Substitutions in a nanobody designed against a zinc ribbon protein

The target was a putative zinc ribbon domain-containing protein from Vagococcus salmoninarum, or possibly one domain of it. Its site combined a largely hydrophobic helical surface with loops near the N-terminus, bordered by lysines.

Target sequence: MDKNCQSCGMPLIKKGQSQQGTEKDQSLSWHFCHLCYLDGAFCAPEMTMEEMLTIGKVGIQESNNHPLVKKLMIWGYPFQLKKLKRWQA

Starting nanobody (VHH): EVQLVESGGGLVQPGGSLRLSCAASGGTFDAIVSGWFRQAPGKEREFVAAIRNEGGETAYADSVKGRFTISADNSKNTAYLQMNSLKPEDTAVYYCAKISPFGEVDWGQGTLVTVSS

Predicted complex (target, then binder):
Amino acid sequence: MDKNCQSCGMPLIKKGQSQQGTEKDQSLSWHFCHLCYLDGAFCAPEMTMEEMLTIGKVGIQESNNHPLVKKLMIWGYPFQLKKLKRWQA
Amino acid sequence: EVQLVESGGGLVQPGGSLRLSCAASGGTFDAIVSGWFRQAPGKEREFVAAIRNEGGETAYADSVKGRFTISADNSKNTAYLQMNSLKPEDTAVYYCAKISPFGEVDWGQGTLVTVSS
């Protein structure tokens, strides 16, 4: 099982709680989180990596984190995204 | 669960040097950014330095630029902060952090650096 969602980058296990999406047979996804992937399909199958980057930056800005931490998260996110399985050719 | 342990703090004279280490255990070193922060008594925690764990790009607070150098050794799950030309104003508890976007920020317990005659 991957440690991070291969679509958006969020951890698949967070504080001992599964964040995994579901396959068509309702088994837990080994690769994608429930925000990105349900019933064996991406929730937004036409989304581009650039759109995901934009959405993710907004989510980081709105999170309950220290402002300096948010800047570092945004600084790192493009490098995380480009390496995720969903966005690689 | 990931545990971060800082080491290398201590008492030094102005102009001295220290090297801080931040070792990760109990989980993988999969954070995208490693950072160092510091907090003096009665003050807010402030940014010191950060490195992107792949590619090695760095960022520094203006107050430490040219004096401090951050590095990482991914094979040892360890980040380092080389602190040169230390000043009394650098006195603080130094915390390392492992930062992943949308993930939890993992913090160490801190290591005290005192710069004093």

Residues are numbered sequentially along each chain, without an antibody numbering scheme. All structures and changes in binding were computed, and none was confirmed by measurement.

Initially, the binder's CDR3 met target Met10, Ile60, Met73 and Tyr77, its CDR2 covered Trp75 and Phe79, and its framework lay against Leu68, Val69 and Leu72. This design was the first running best.

1. Arg52 to Phe in CDR2, with Val105 to Met in CDR3, was probably a neutral change. Phe52 gave up a hydrogen bond to the backbone of target Trp75 but spread from Trp75 and Phe79 to Gln80 and Lys83, while Met105 settled against target Val69. Binder Glu54 lost its salt bridge to Lys83. Added packing may have offset the lost polar contacts, and the starting design was retained.

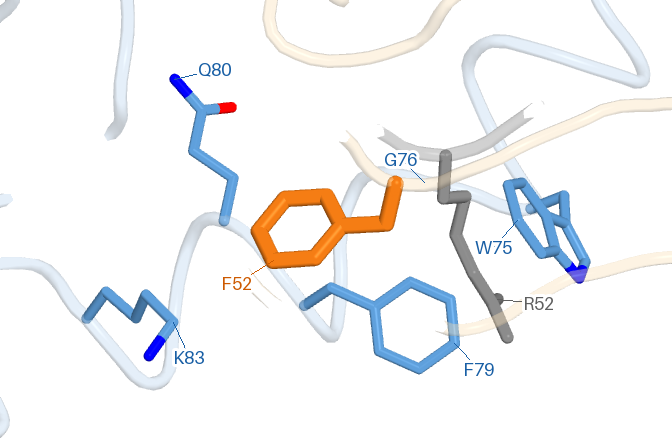
Arg52 to Phe near target Trp75, Phe79, Gln80 and Lys83, with the old side chain gray, the new one orange and target residues blue. These views use one predicted model apiece and draw its polar contacts as dashes; the text follows the consensus of the predictions, so the two can differ.

2. According to the prediction, the variant with Val33 to Arg in CDR1 and Ile99 to Phe in CDR3 bound far worse than the running best. Val33 had touched target Trp75, and Ile99 had touched Leu72 and Met73. Charge or bulk may have disrupted this nonpolar patch, but the variant could not be placed reliably, so the cause remained uncertain.

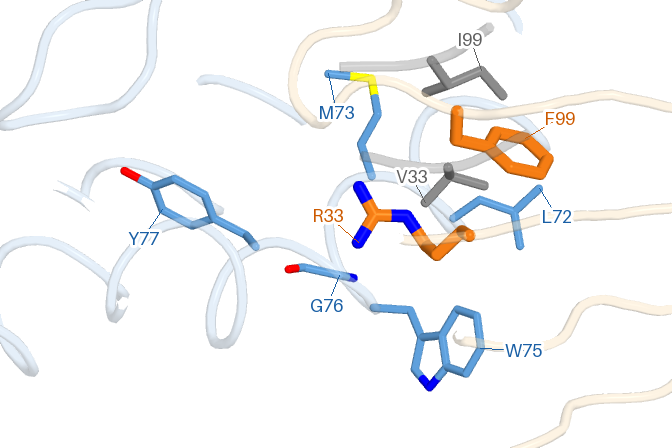
Val33 to Arg and Ile99 to Phe, with target Leu72, Met73 and Trp75.

3. Predicted binding after Ile32 to Val in CDR1 and Val105 to Thr was stronger. The shorter Val32 still met target Gly76 and Gln80, and the more polar Thr105, like valine, only grazed Val69 and Met73. These contacts did not explain the gain, and both substitutions were carried forward.

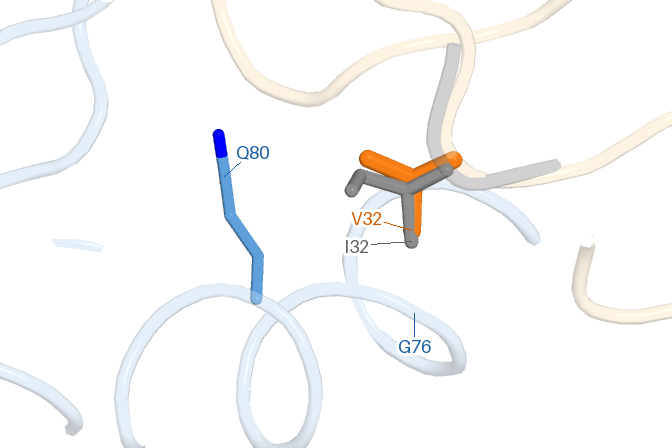
Ile32 to Val beside target Gly76 and Gln80.

4. Carrying Thr28 to Glu in CDR1, the binder was probably no different from the running best. Threonine had by now only brushed target Lys3, whereas glutamate formed a salt bridge with it. Such a peripheral charge pair may gain little over contact with water, and Thr28 was kept.

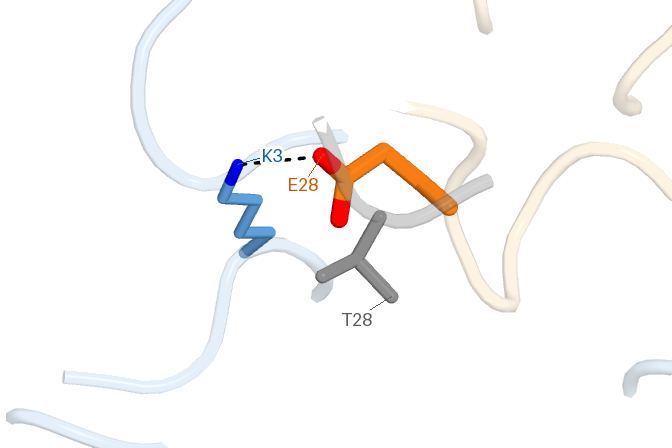
Thr28 to Glu beside target Lys3, with the old binder laid onto the new pose.

5. Here Arg52 to Gln, with Gly103 to Met in CDR3, raised predicted binding. Gln52 preserved the hydrogen bond to the target Trp75 backbone and the contacts with Trp75 and Phe79. Met103 rested against target Pro11, which glycine had scarcely reached, although binder Glu104 lost contact with Lys15. Either the added nonpolar contact or the removal of a positive charge could have helped, and both substitutions entered the running best.

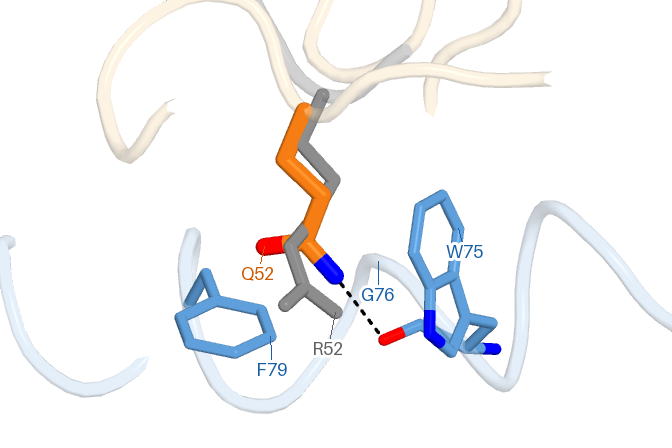
Arg52 to Gln beside target Trp75, Gly76 and Phe79.

6. The variant with Phe29 to Ser in CDR1, set against the running best, was a stronger binder in the prediction. Neither residue made lasting contact with the target, so any effect was presumably indirect, perhaps through the shape of the loop. Ser29 was carried forward.

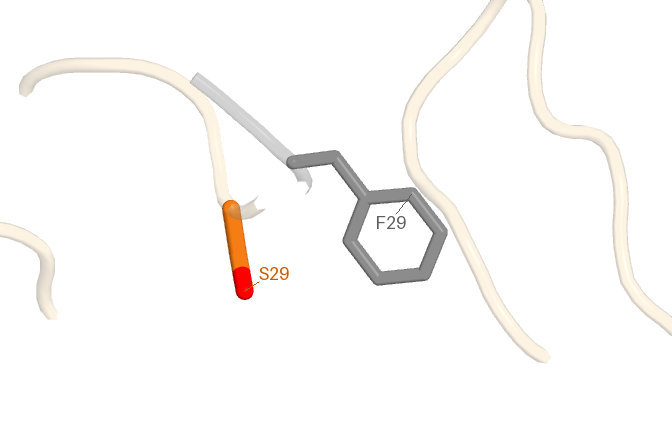
Phe29 to Ser, with no target residue close enough to be drawn.

7. Gln52 to Arg with Met103 to Gly probably gave a worse binder. Arg52 made the same contacts with target Trp75 and Phe79, while Gly103 largely let go of Pro11. This reversal of step 5 supported keeping Gln52 and Met103, again without separating their contributions.

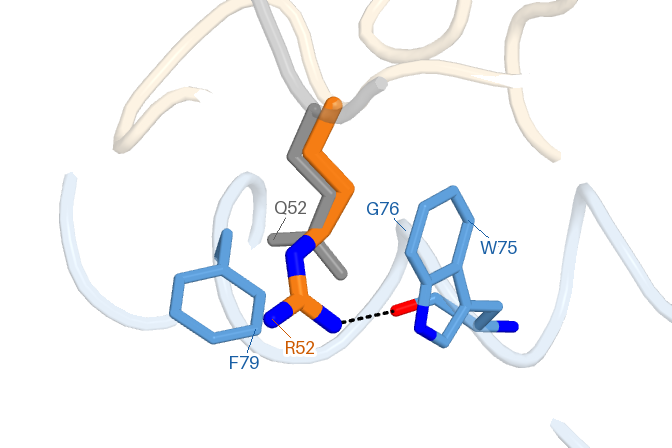
Gln52 to Arg beside target Trp75, Gly76 and Phe79.

8. The variant with Phe102 to Val in CDR3 was predicted to bind far worse than the running best. Phenylalanine had spanned target Met10, Gly56, Ile60 and Tyr77. Valine kept Met10 and Tyr77 and touched Gly9, but lost Gly56 and Ile60, suggesting that it was too small for this hydrophobic pocket. Phe102 was retained.

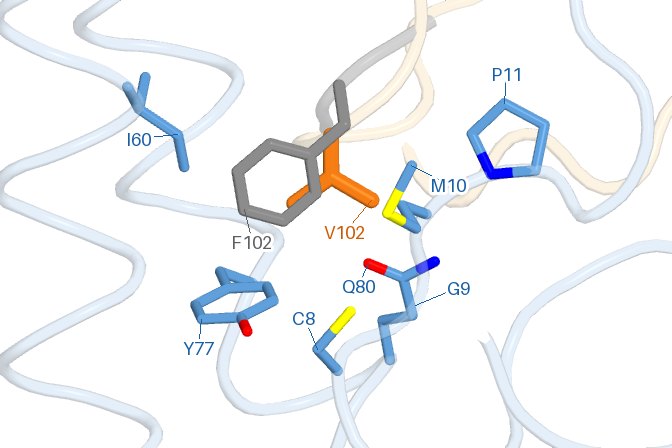
Phe102 to Val among target Gly9, Met10, Ile60 and Tyr77.

9. Modelled binding after Asp30 to Ser in CDR1 and Phe102 to Tyr was weaker. Ser30 lost the salt bridge that aspartate had made with target Lys3. Tyr102 kept the ring's contacts, reached target Gly59 and formed a hydrogen bond to the Gly56 backbone. The lost charge pair or the cost of burying a hydroxyl may have outweighed these additions, and neither substitution was kept.

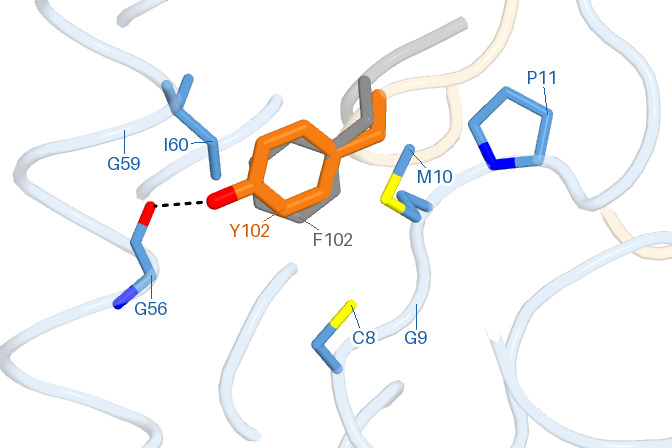
Phe102 to Tyr among target Met10, Gly56, Gly59 and Ile60.

10. Carrying Pro101 to Lys in CDR3, the binder was probably far weaker than the running best. Proline had nestled against target Met73, Tyr77 and Gln80, whereas Lys101 made only a backbone hydrogen bond to Asn4. Binder Phe47 and Ala50 also left target Leu72 as other contacts formed. Proline's compact, rigid ring may have both fitted the helix and held the loop in shape.

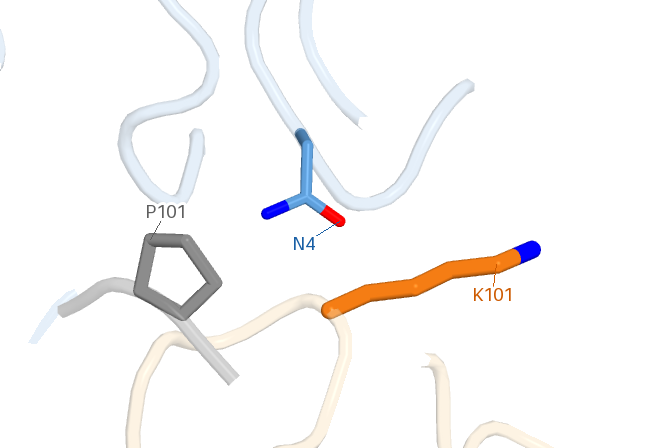
Pro101 to Lys near target Asn4, with the old binder laid onto the new pose.

11. Here Phe102 to Leu with Val105's replacement changed again, from Thr105 to Arg, sharply lowered predicted binding. Leu102 held target Met10 and Ile60 but lost Gly56 and Tyr77, while Arg105 pressed against Val69. An underfilled pocket or a charge beside a nonpolar residue could have been responsible, and the running best stood.

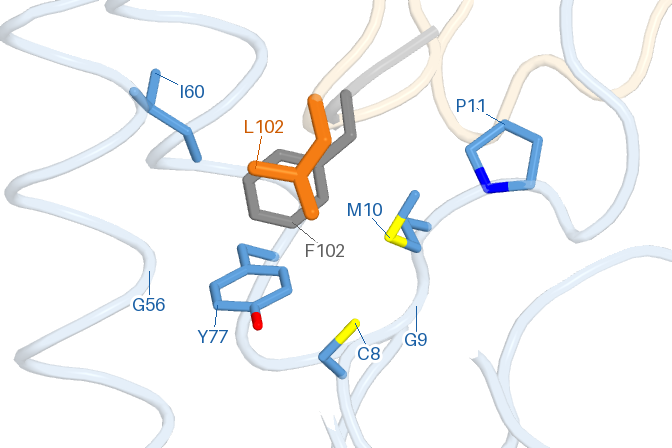
Phe102 to Leu among target Met10, Gly56, Ile60 and Tyr77.

12. The variant with Gln52 to Leu and Pro101 to Asn was computed to be a far weaker binder than the running best. Leu52 still covered target Trp75 and Phe79, but its side chain could not form the hydrogen bond. Asn101 kept target Met73, reached Ile60 and hydrogen-bonded to Gln80, yet lost Tyr77. The result was consistent with a need for proline, without isolating it.

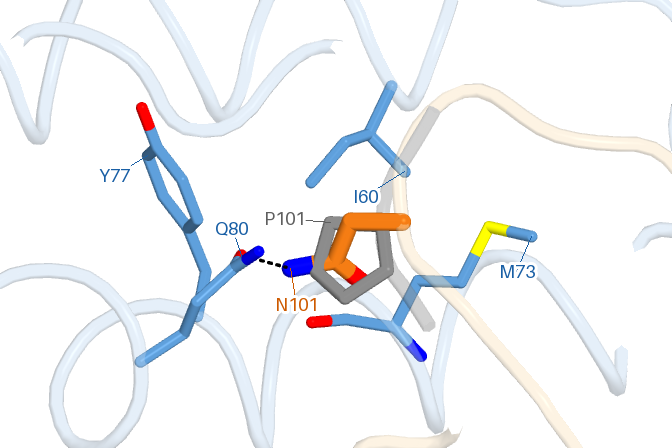
Pro101 to Asn among target Ile60, Met73, Tyr77 and Gln80.

13. Glu54 to Asp in CDR2 with Phe102 to Met probably made a worse binder. Asp54 maintained the salt bridge to target Lys83, and Met102 kept the phenylalanine's partners while adding Gly9. The contacts offered no clear explanation, although a flexible chain may fill the pocket less well than a flat ring. Neither substitution was adopted.

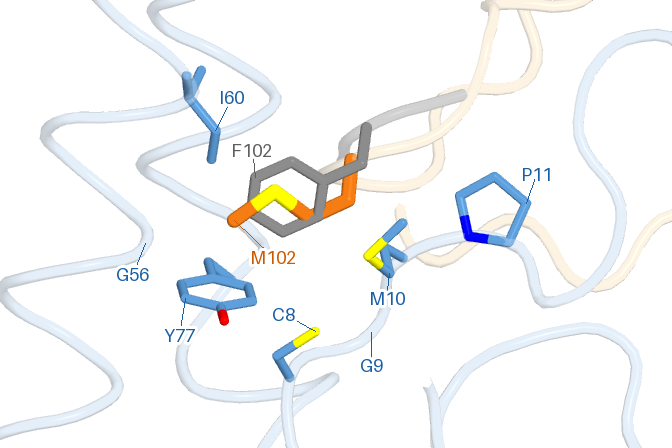
Phe102 to Met among target Gly9, Met10, Gly56, Ile60 and Tyr77.

14. According to the prediction, the Glu54 to Gln variant bound about as well as the running best. The neutral amide lost the salt bridge and hardly touched target Lys83, suggesting that this charge pair contributed little. Glu54 stayed.

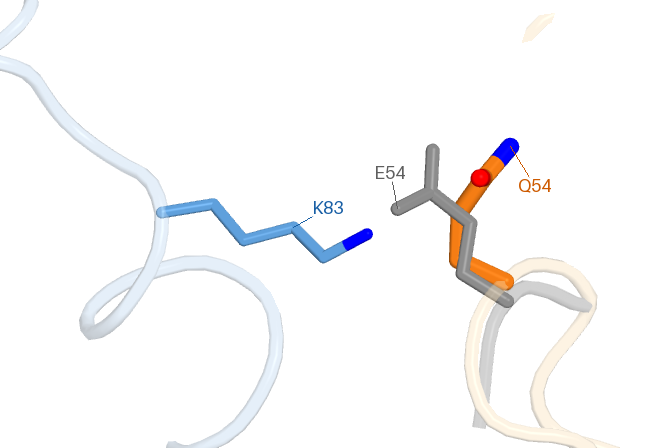
Glu54 to Gln beside target Lys83.

15. Expected binding after Ser100 to Phe in CDR3 was far weaker. Serine had only skimmed target Met73, whereas phenylalanine lay against Asn4, and the neighboring binder Pro101 lost its contact with Met73. The large ring may have displaced the loop, and Ser100 was kept.

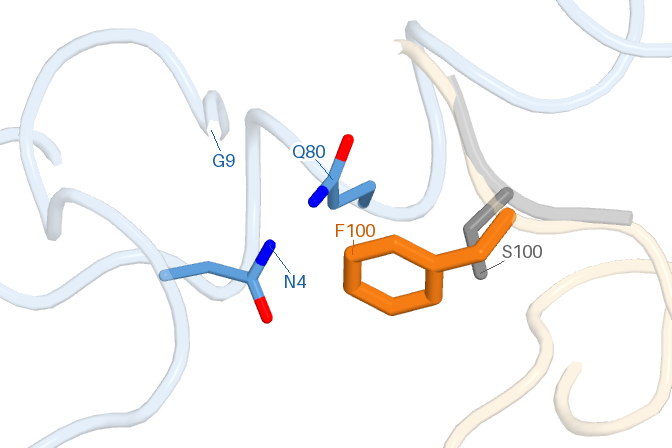
Ser100 to Phe near target Asn4, Gly9 and Gln80.

16. Carrying Thr105 to Ile, the binder was probably far weaker than the running best. Isoleucine made firmer contact with target Val69 than threonine had, and binder Phe102 gained Gly9. These contacts did not explain the loss, especially as Met105 had reached Val69 in step 1 without a net penalty. Thr105 remained.

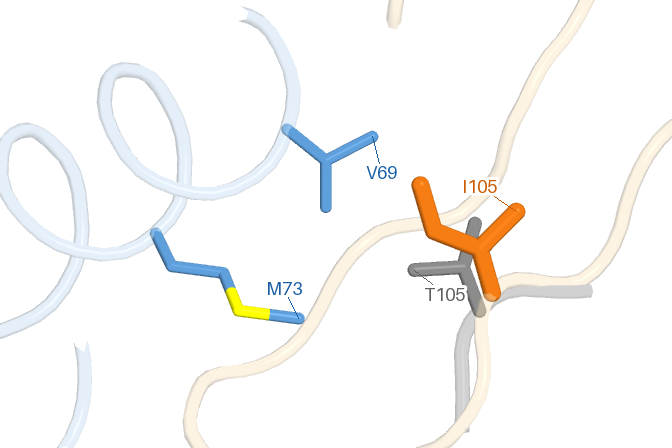
Thr105 to Ile beside target Val69 and Met73.

17. Here Asp30 to Gln with Phe102 to Tyr greatly lowered predicted binding. Gln30 lost the salt bridge to target Lys3, while Tyr102 formed hydrogen bonds to target Tyr77 and the Gly56 backbone but no longer packed against Gly56. As in step 9, the effect of tyrosine could not be separated from the loss of Asp30, and both substitutions were dropped.

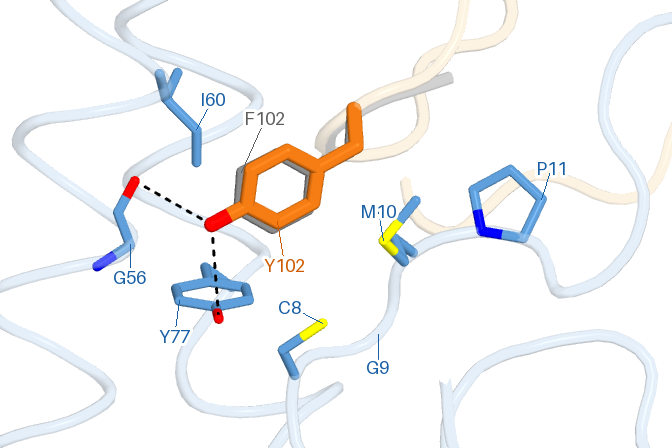
Phe102 to Tyr among target Met10, Gly56, Ile60 and Tyr77.

The best design overall came from step 6 and carried Phe29 to Ser, Ile32 to Val, Arg52 to Gln, Gly103 to Met and Val105 to Thr. It was predicted to bind far better than the starting design, with moderate confidence in its modelled interface.

Final sequence: EVQLVESGGGLVQPGGSLRLSCAASGGTSDAVVSGWFRQAPGKEREFVAAIQNEGGETAYADSVKGRFTISADNSKNTAYLQMNSLKPEDTAVYYCAKISPFMETDWGQGTLVTVSS

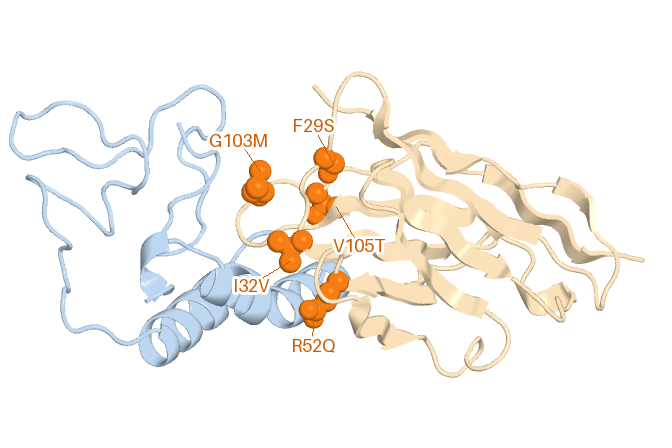
The final complex, with the target pale blue, the binder pale orange and side chains that differ from the start as orange spheres.

The predictions favored an interface built around CDR3, with a small residue at binder position 100, proline at 101 against target Met73, Tyr77 and Gln80, and phenylalanine at 102 among Met10, Gly56, Ile60 and Tyr77. Nonpolar binder residues Val33, Phe37, Phe47, Ile99 and Trp107 covered the target helix from Leu68 to Trp75. The models also preferred serine at 29, Gln52 at target Trp75 together with Met103 at Pro11, and Val32 together with Thr105.

Binder Asp30, paired with target Lys3, appeared worth keeping, though it was never changed alone, whereas charge at positions 28 and 54 made little predicted difference. The predictions argued against replacing Pro101 or Phe102, adding bulk at 100, placing isoleucine at 105, or combining Arg33 with Phe99. Additional contacts were not in themselves a sign of stronger predicted binding.